# Mutating an antibody Fv against a cytidyltransferase-like protein

The target was a cytidyltransferase-like domain-containing protein from Bdelloidea.

Target sequence: MHSESTTDLSNLHFNLNSNIGDRDNVVLIMTGALNPIHRGHISIMIKTREHLERVNNFNVIAGYISPTHDDYVRRKLKNELILGRHRIEMCRRAIDEARQQHWLSIDKAECVGKLTFSPIH

Starting Fv, numbered sequentially along each chain: VH: EVQLVESGGDLVKPGGSLKLSCAASRFTFSDYAMSWVRQTPDKRLEWVATIVGIDSYTYYPDSVKGRFTISRDNAKNTLYLQMSSLRSEDTAMYYCARHEYGSLYYWGQGTSVTVSS VL: DVVMTQTPLSLPVSLGDQASISCRSSQSLPQSYGGSYLHWYLQKPGQSPKVLMYKASNRASGVSDRFSGSGSGTDFTLKISRVEAEDLGVYFCSQILQKSATFGAGTKLELK

This is the structural model for those sequences.
């Protein structure tokens, strides 16, 4: 029943409040089935951050990995569906194994129900 | 020219409580993450608490979690540390610090807390 | 928790010497475009700590170019090219990342 925010903004706020600099702040978002997530997904986030910071002089303050809703995944992947709560946990473990938890977070809104957004910076 | 001034340090008995304050000036206080760091008598530095942002995310090491509460009043440009269930190992000089460049870039002069029977 | 190990704990020097201080983390520290998330502080006698270097190799405002920092991953080094009397004190490394912060035990730079 709870329809409040499912997005942990702690990385975004910490990095924003700890790096008050002169570069534009940006947030990266990756969406997909992530059934399950693999190292390629994390690598894309890292490489994109590096590109934006080096080439575009952005400050990437947070990245969000957003697994899609079970209904979408069921239609696309059918019997290979991993339920959203498990896909979320697999994403968390992948972030921790890659040592990226200081900026990467999971956005659970699409997986667990209605989409809830908080202002990004 | 950032200015941070701690106050409220005192001598207290074990099990007691104490509230520290840090008056901040010469910057937009609400924009910055703030921390408390203590220096124990053996001169080691220990991080104690951090408070972040509009949503007031707070972080603590296990050694103080449940006993200490960091808070801020952005209208008064003041950072607080509420300490309870004080122990002798909480004896230290307590500094407030402002984050910048991912580091504890600006430090106050400290306020002394002694927990002794 | 990430443990920060400094060596040496005491570093006796003569003025004009080159000095080198090591900091090792128990886990690899992440890096961004601006550097590794490792910081150095100097506490002079009777004073509070002050930031010296941030993100491994960036000097804080007003810090002499006699100071340089290097390293990545788990191994970091602070060097002083020519020690002056004002450099004496205790040097701390730290990481303040992953929602927790830890400090090394400190390296006391002192005259022989």
């Amino acid at each position: 029943m709870h329809s409040e925010s499912t997005t942990d903004l702690s990385n975004l706020h910490f990095n924003l409040n700890s790096n008050i600099g002169d570069r534009d702040n940006v947030v990266l978002i990756m969406t997909g089935a992530l059934n399950p997530i693999h190292r390629g997904h994390i690598s894309i986030m890292i490489k994109t951050r590096e590109h934006l910071e080096r080439v575009n002089n952005f400050n990437v303050i947070a990245g969000y990995i957003s697994p899609t809703h079970d209904d979408y995944v069921r239609r696309k992947l059918k019997n290979e569906l991993i339920l959203g709560r498990h896909r979320i946990e697999m994403c968390r473990r992948a972030i921790d194994e890659a040592r990226q938890q200081h900026w990467l977070s999971i956005d659970k809104a699409e997986c667990v129900g209605k989409l809830t957004f908080s202002p990004i910076h | 020219e950032v200015q941070l001034v701690e106050s409220g340090g005192d001598l207290v008995k074990p099990g007691g409580s104490l509230k520290l304050s840090c008056a901040a000036s010469r910057f937009t206080f609400s924009d910055y993450a703030m921390s408390w760091v203590r220096q124990t008598p053996d001169k080691r530095l220990e991080w104690v608490a951090t408070i972040v942002g509009i949503d007031s995310y707070t972080y603590y090491p296990d050694s103080v979690k449940g006993r200490f509460t960091i808070s801020r009043d952005n209208a008064k440009n003041t950072l607080y540390l509420q300490m309870s269930s004080l122990r002798s190992e909480d004896t230290a000089m307590y500094y407030c610090a402002r984050h910048e460049y991912g580091s504890l870039y600006y430090w106050g002069q400290g306020t002394s807390v002694t927990v002794s029977s | 928790d990430v443990v920060m190990t400094q060596t040496p704990l005491s570093l006796p020097v003569s003025l004009g010497d080159q000095a080198s201080i090591s900091c090792r983390s128990s886990q690899s520290l992440p890096q961004s475009y601006g550097g590794s998330y490792l910081h150095w502080y100097l506490q002079k006698p009777g004073q509070s700590p002050k930031v010296l270097m941030y993100k491994a190799s960036n000097r804080a405002s007003g810090v002499s170019d006699r100071f340089s920092g290097s390293g990545s991953g788990t191994d970091f080094t602070l060097k002083i090219s020519r020690v002056e009397a004002e450099d004496l004190g205790v040097y701390f490394c730290s990481q303040i990342l992953q929602k927790s912060a830890t400090f090394g035990a400190g390296t006391k730079l002192e005259l022989k």

All structures and outcomes here were computed, and none was measured in an assay.

## Round 1: heavy G102P

Heavy Gly102, in CDR-H3, hydrogen-bonded through its backbone to target Ser18 and Asn19. With proline, the design scored below the reference, the starting Fv. No reliable binding pose emerged, perhaps because proline lacks an amide hydrogen and restricts the backbone.

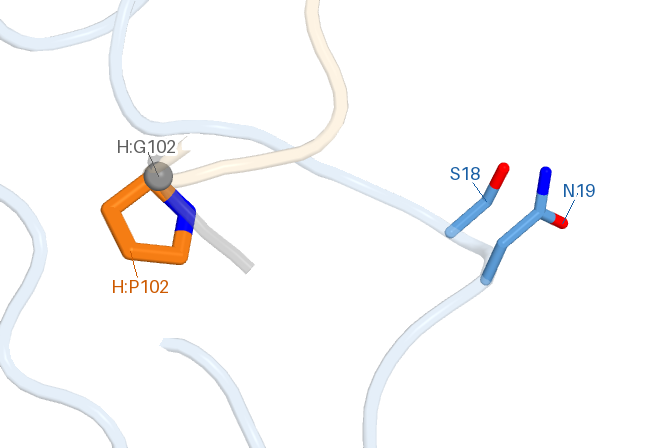
Heavy G102P near target Ser18 and Asn19, with the old side chain gray, the new one orange and target residues blue. In every panel, a dashed line is a polar contact in that particular model; only those that persist from model to model count as bonds in the text.

## Round 2: heavy E100Q

Heavy Glu100, also in CDR-H3, only grazed target Ser18 and Ile20. The mutant scored above the reference and replaced it. Gln100 packed against Ile20 and made a backbone hydrogen bond with Ser18. A neutral amide probably settled against this uncharged stretch more easily than a carboxylate.

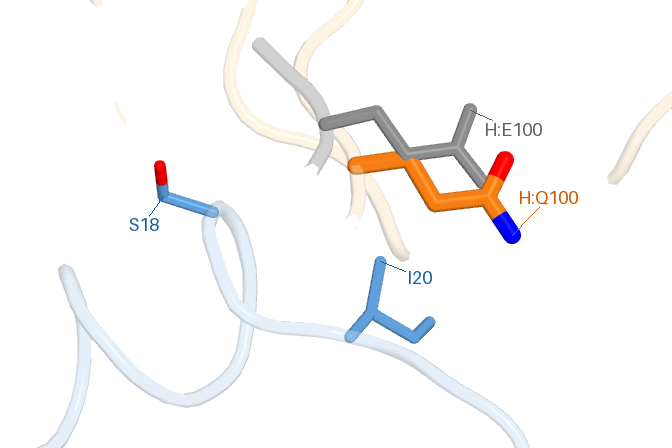
Heavy E100Q beside target Ser18 and Ile20.

## Round 3: heavy Y101H, light I96L and Q98N

Heavy Tyr101 paired its backbone with target Ser18 and Ile20 and lay against Gly21. In CDR-L3, light Ile96 brushed target Phe14, and light Gln98 rested on target Gln101. The trio scored level with the reference, which stayed. Heavy His101 kept only the Ser18 bond, while Leu96 packed on Phe14 and Asn98 added a bond to the backbone of target His102. Gains and losses may have cancelled.

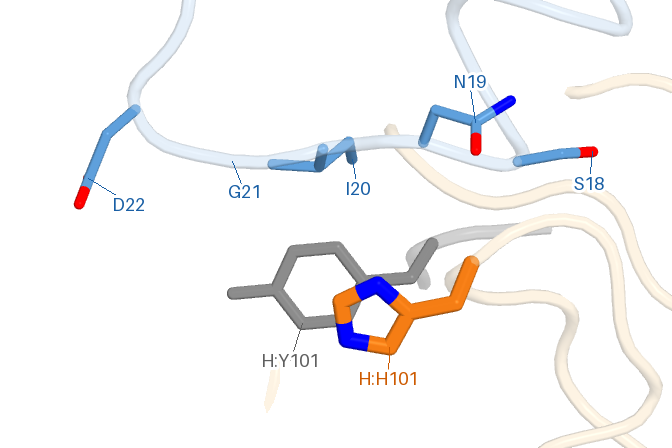
Heavy Y101H with target residues Ser18 through Asp22.

## Round 4: heavy Q100I, light Q31D

Heavy Gln100 engaged target Ser18 and Ile20, and the backbone of light Gln31, in CDR-L1, bonded to target Arg49. This pair scored below the reference. Ile100 retained the packing without the Ser18 bond, and Asp31 made no lasting contact. Either loss could have been responsible.

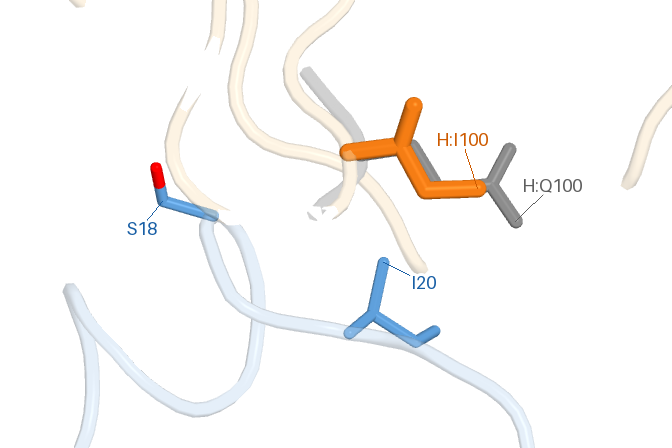
Heavy Q100I beside target Ser18 and Ile20.

## Round 5: heavy Y32L, I54Q and D55T

Heavy Tyr32, in CDR-H1, lay against target Ile20. In CDR-H2, Ile54 covered target His13, Leu16 and Asn17, and Asp55 hydrogen-bonded to His13. Together the mutations scored below the reference. Leu32 still reached Ile20, but Gln54 and Thr55 disengaged, suggesting a weakened hold on this target helix.

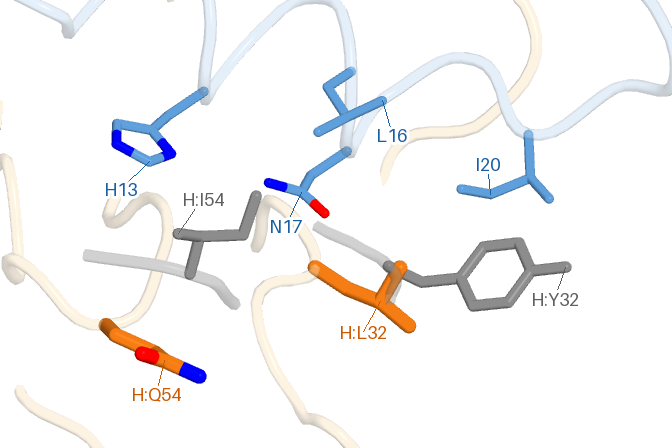
Heavy I54Q and Y32L with target His13, Leu16, Asn17 and Ile20.

## Round 6: heavy Y32F, light I96V

Heavy Tyr32 packed on target Ile20, while light Ile96 just reached target Phe14. The reference again scored above the mutant. Phe32 preserved the packing, and the shorter Val96 lost touch with the target. These small differences did not clearly explain the drop.

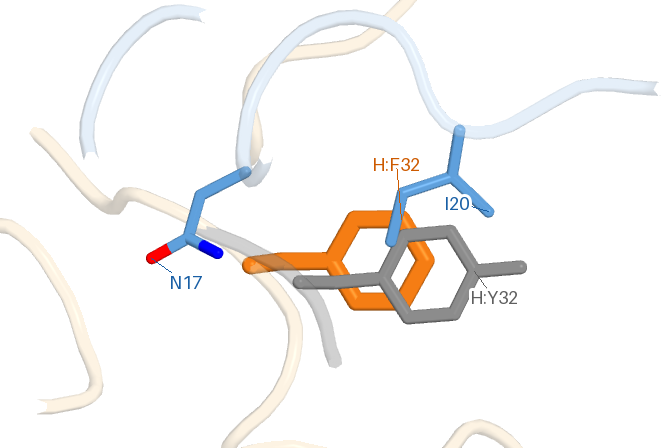
Heavy Y32F near target Asn17 and Ile20.

## Round 7: heavy Y101H

Heavy Tyr101, which lay along target Ser18, Ile20 and Gly21, was now mutated alone. The design scored below the reference. His101 again kept only the Ser18 bond, so the larger ring may have helped seat the loop. This also implied that the light mutations in round 3 had offset a cost.

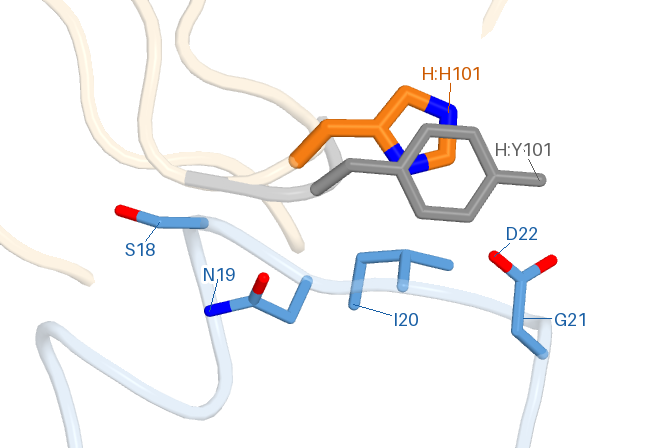
Heavy Y101H alongside target Ser18 through Asp22.

## Round 8: heavy V52A, light Y33S

Heavy Val52 packed against target His13, Phe14 and Asn17. Light Tyr33 contacted target Arg23, Glu53 and Arg54. The double mutant scored far below the reference. Ala52 barely reached Asn17, and Ser33 lost Arg54, though it bonded to target Asn59. Shrinking both side chains probably sacrificed too much packing.

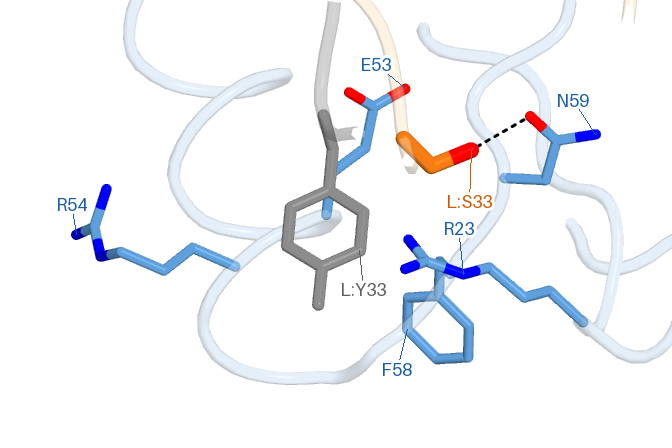
Light Y33S among target Arg23, Glu53, Arg54, Phe58 and Asn59.

## Round 9: heavy D31T and Y59L, light Q98L

The backbone of heavy Asp31 bonded to target Asn17, heavy Tyr59 skimmed target Ser10 and Phe14, and light Gln98 lay on target Gln101. The combination scored below the reference. The leucines packed on Phe14 and Gln101 respectively, but Thr31 and heavy Ile54 lost their bonds to Asn17, which may have outweighed the added packing.

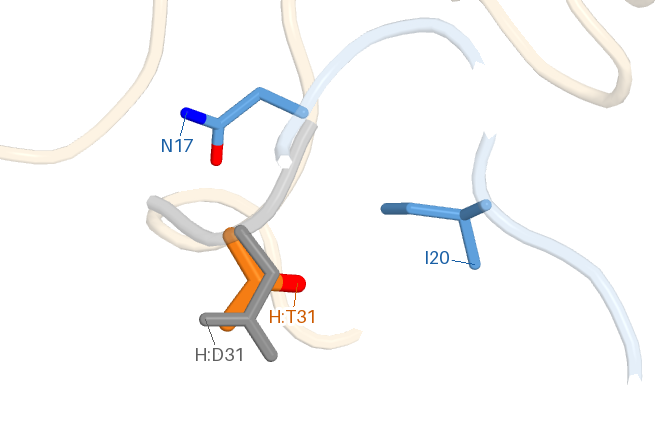
Heavy D31T near target Asn17 and Ile20.

## Round 10: heavy A33W and I54T

Heavy Ala33 sat against target Asn17 and Ser18, pairing backbones with Asn17, while heavy Ile54 covered target His13, Leu16 and Asn17. The result scored far below the reference. The complex could not be modelled with confidence. Tryptophan plausibly overfilled the space, although Thr54 may have contributed.

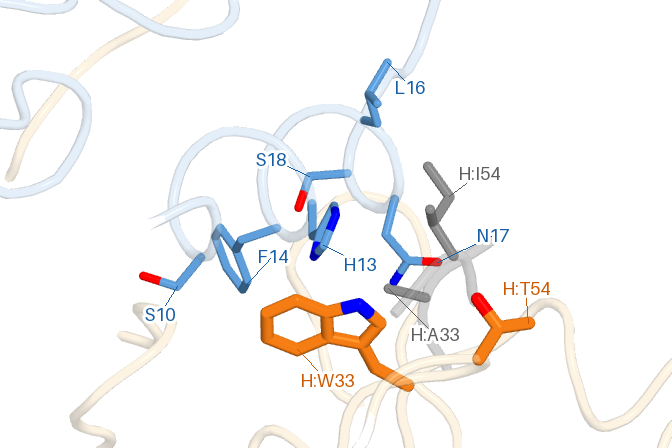
Heavy A33W and I54T with target Ser10, His13, Phe14, Leu16, Asn17 and Ser18.

## Round 11: heavy G102H, light I96L and Q98N

Heavy Gly102 offered only its backbone to target Ser18 and Asn19; light Ile96 grazed target Phe14, and light Gln98 touched target Gln101. This design scored above the reference, and all three mutations were carried forward.

Heavy His102 kept the backbone pairing, hydrogen-bonded to Ser18 and Asn19, and packed on target Asn15 and Asn19. Leu96 and Asn98 repeated their round 3 contacts. Unlike proline, histidine apparently added a polar side chain without spoiling the backbone, though its own share was not isolated.

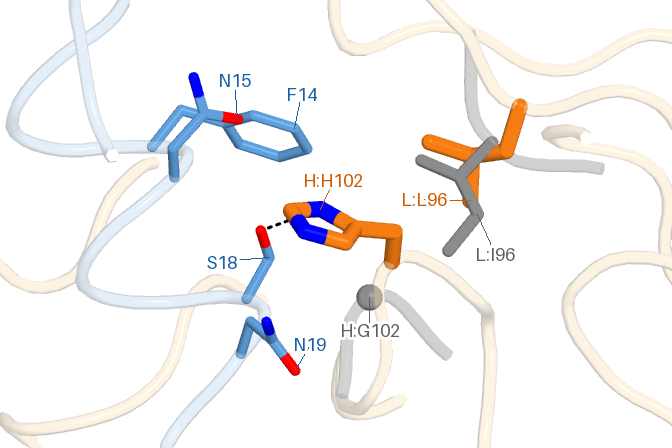
Heavy G102H and light I96L with target Phe14, Asn15, Ser18 and Asn19.

## Round 12: light S36T

Light Ser36, in CDR-L1, had no stable contact with the target. Threonine scored about the same as the reference and was not kept. It too stayed clear of the target, although light Tyr33 lost its bond to target Glu53.

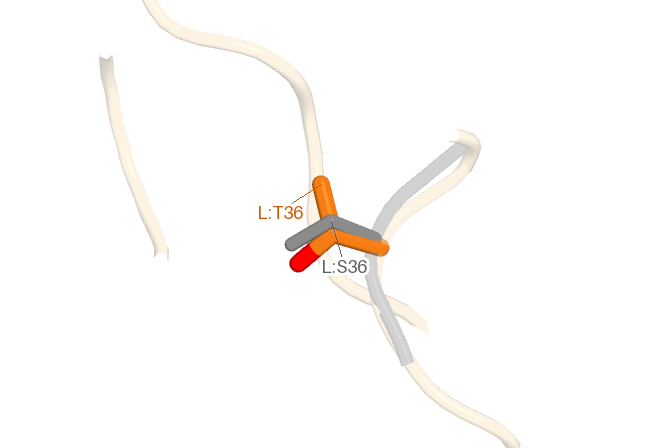
Light S36T, with no target residue close enough to draw.

## Round 13: heavy Y59V

In the current reference, heavy Tyr59 hydrogen-bonded to target Ser10. The mutant scored on a par with it and was set aside. Val59 made no lasting contact, so that bond was probably worth little.

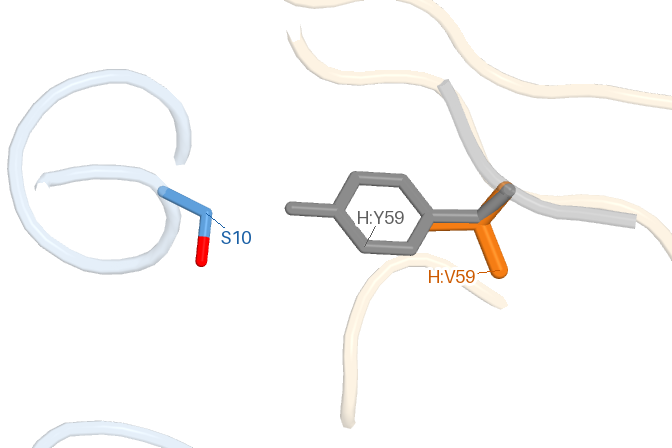
Heavy Y59V near target Ser10.

## Round 14: light P30T and S36T

Light Pro30 packed on target His102, while light Ser36 stood clear of the target. The pair scored above the reference and became the new one. Neither threonine made steady contact, but their neighbors shifted: light Gln31 bonded to target Gln100, light Ser32 engaged target Glu50, and light Tyr33 left target Glu53. Since S36T alone had been neutral, removing the proline probably let CDR-L1 rearrange, possibly with help from Thr36.

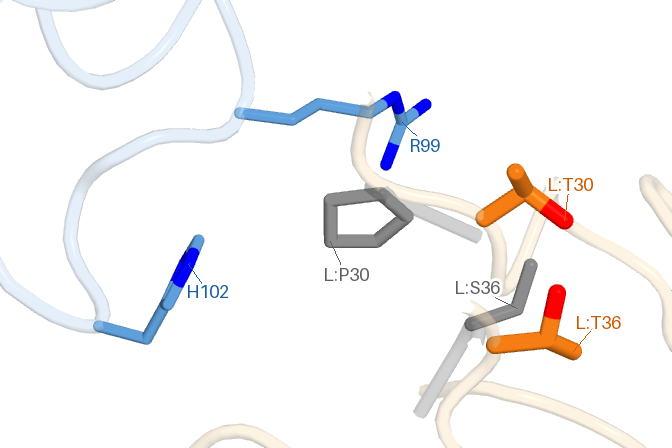
Light P30T and S36T with target Arg99 and His102.

## Round 15: heavy Q100M, light L97N

Heavy Gln100 now packed on target Asn19 and Ile20 and bonded to the Ile20 backbone. Light Leu97 rested on target His102. These mutations scored far below the reference. Met100 and Asn97 made only glancing contacts. Losing the glutamine amide and the leucine's nonpolar surface could each have mattered.

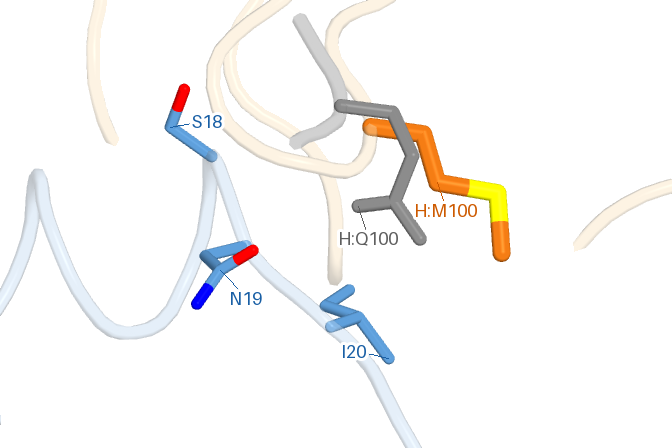
Heavy Q100M with target Ser18, Asn19 and Ile20.

## The final design

The best design came from round 14 and carried heavy E100Q and G102H with light P30T, S36T, I96L and Q98N. It scored far above the start, with a confidently predicted interface.

Final sequence: VH: EVQLVESGGDLVKPGGSLKLSCAASRFTFSDYAMSWVRQTPDKRLEWVATIVGIDSYTYYPDSVKGRFTISRDNAKNTLYLQMSSLRSEDTAMYYCARHQYHSLYYWGQGTSVTVSS VL: DVVMTQTPLSLPVSLGDQASISCRSSQSLTQSYGGTYLHWYLQKPGQSPKVLMYKASNRASGVSDRFSGSGSGTDFTLKISRVEAEDLGVYFCSQLLNKSATFGAGTKLELK

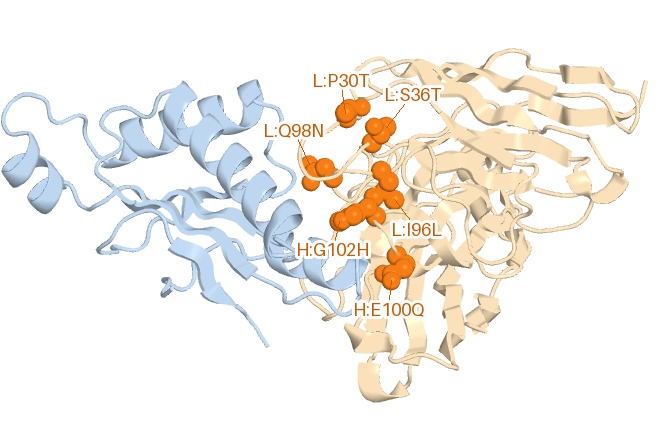
The final complex, target pale blue and binder pale orange, with side chains that differ from the start as orange spheres.

## What the predictions favored

The modelled interface centered on target His13 through Ile20. Heavy Asp31, Ala33 and Gly53 held target Asn17 through their backbones, and heavy Tyr101 and His102 did the same for target Ser18. Here the predictions favored neutral, polar glutamine at heavy 100, tyrosine at 101, and histidine, in combination, at 102. Around target His13 and Phe14 they favored a small residue at heavy 33 and aliphatic side chains at heavy 52, heavy 54 and light 96.

At the second patch, light Leu97 and Asn98 packed on target His102. The favored CDR-L1 had threonine at 30, polar residues at 31 and 32, and Tyr33 against target Ile46, Arg49, Glu50 and Trp103.

The predictions argued against proline at heavy 102 and histidine at heavy 101. Less certainly, because these were only tried alongside other mutations, they disfavored bulk at heavy 33, nonpolar residues at heavy 100, polar ones at heavy 54 or light 97, and trimming heavy 52 or light 33.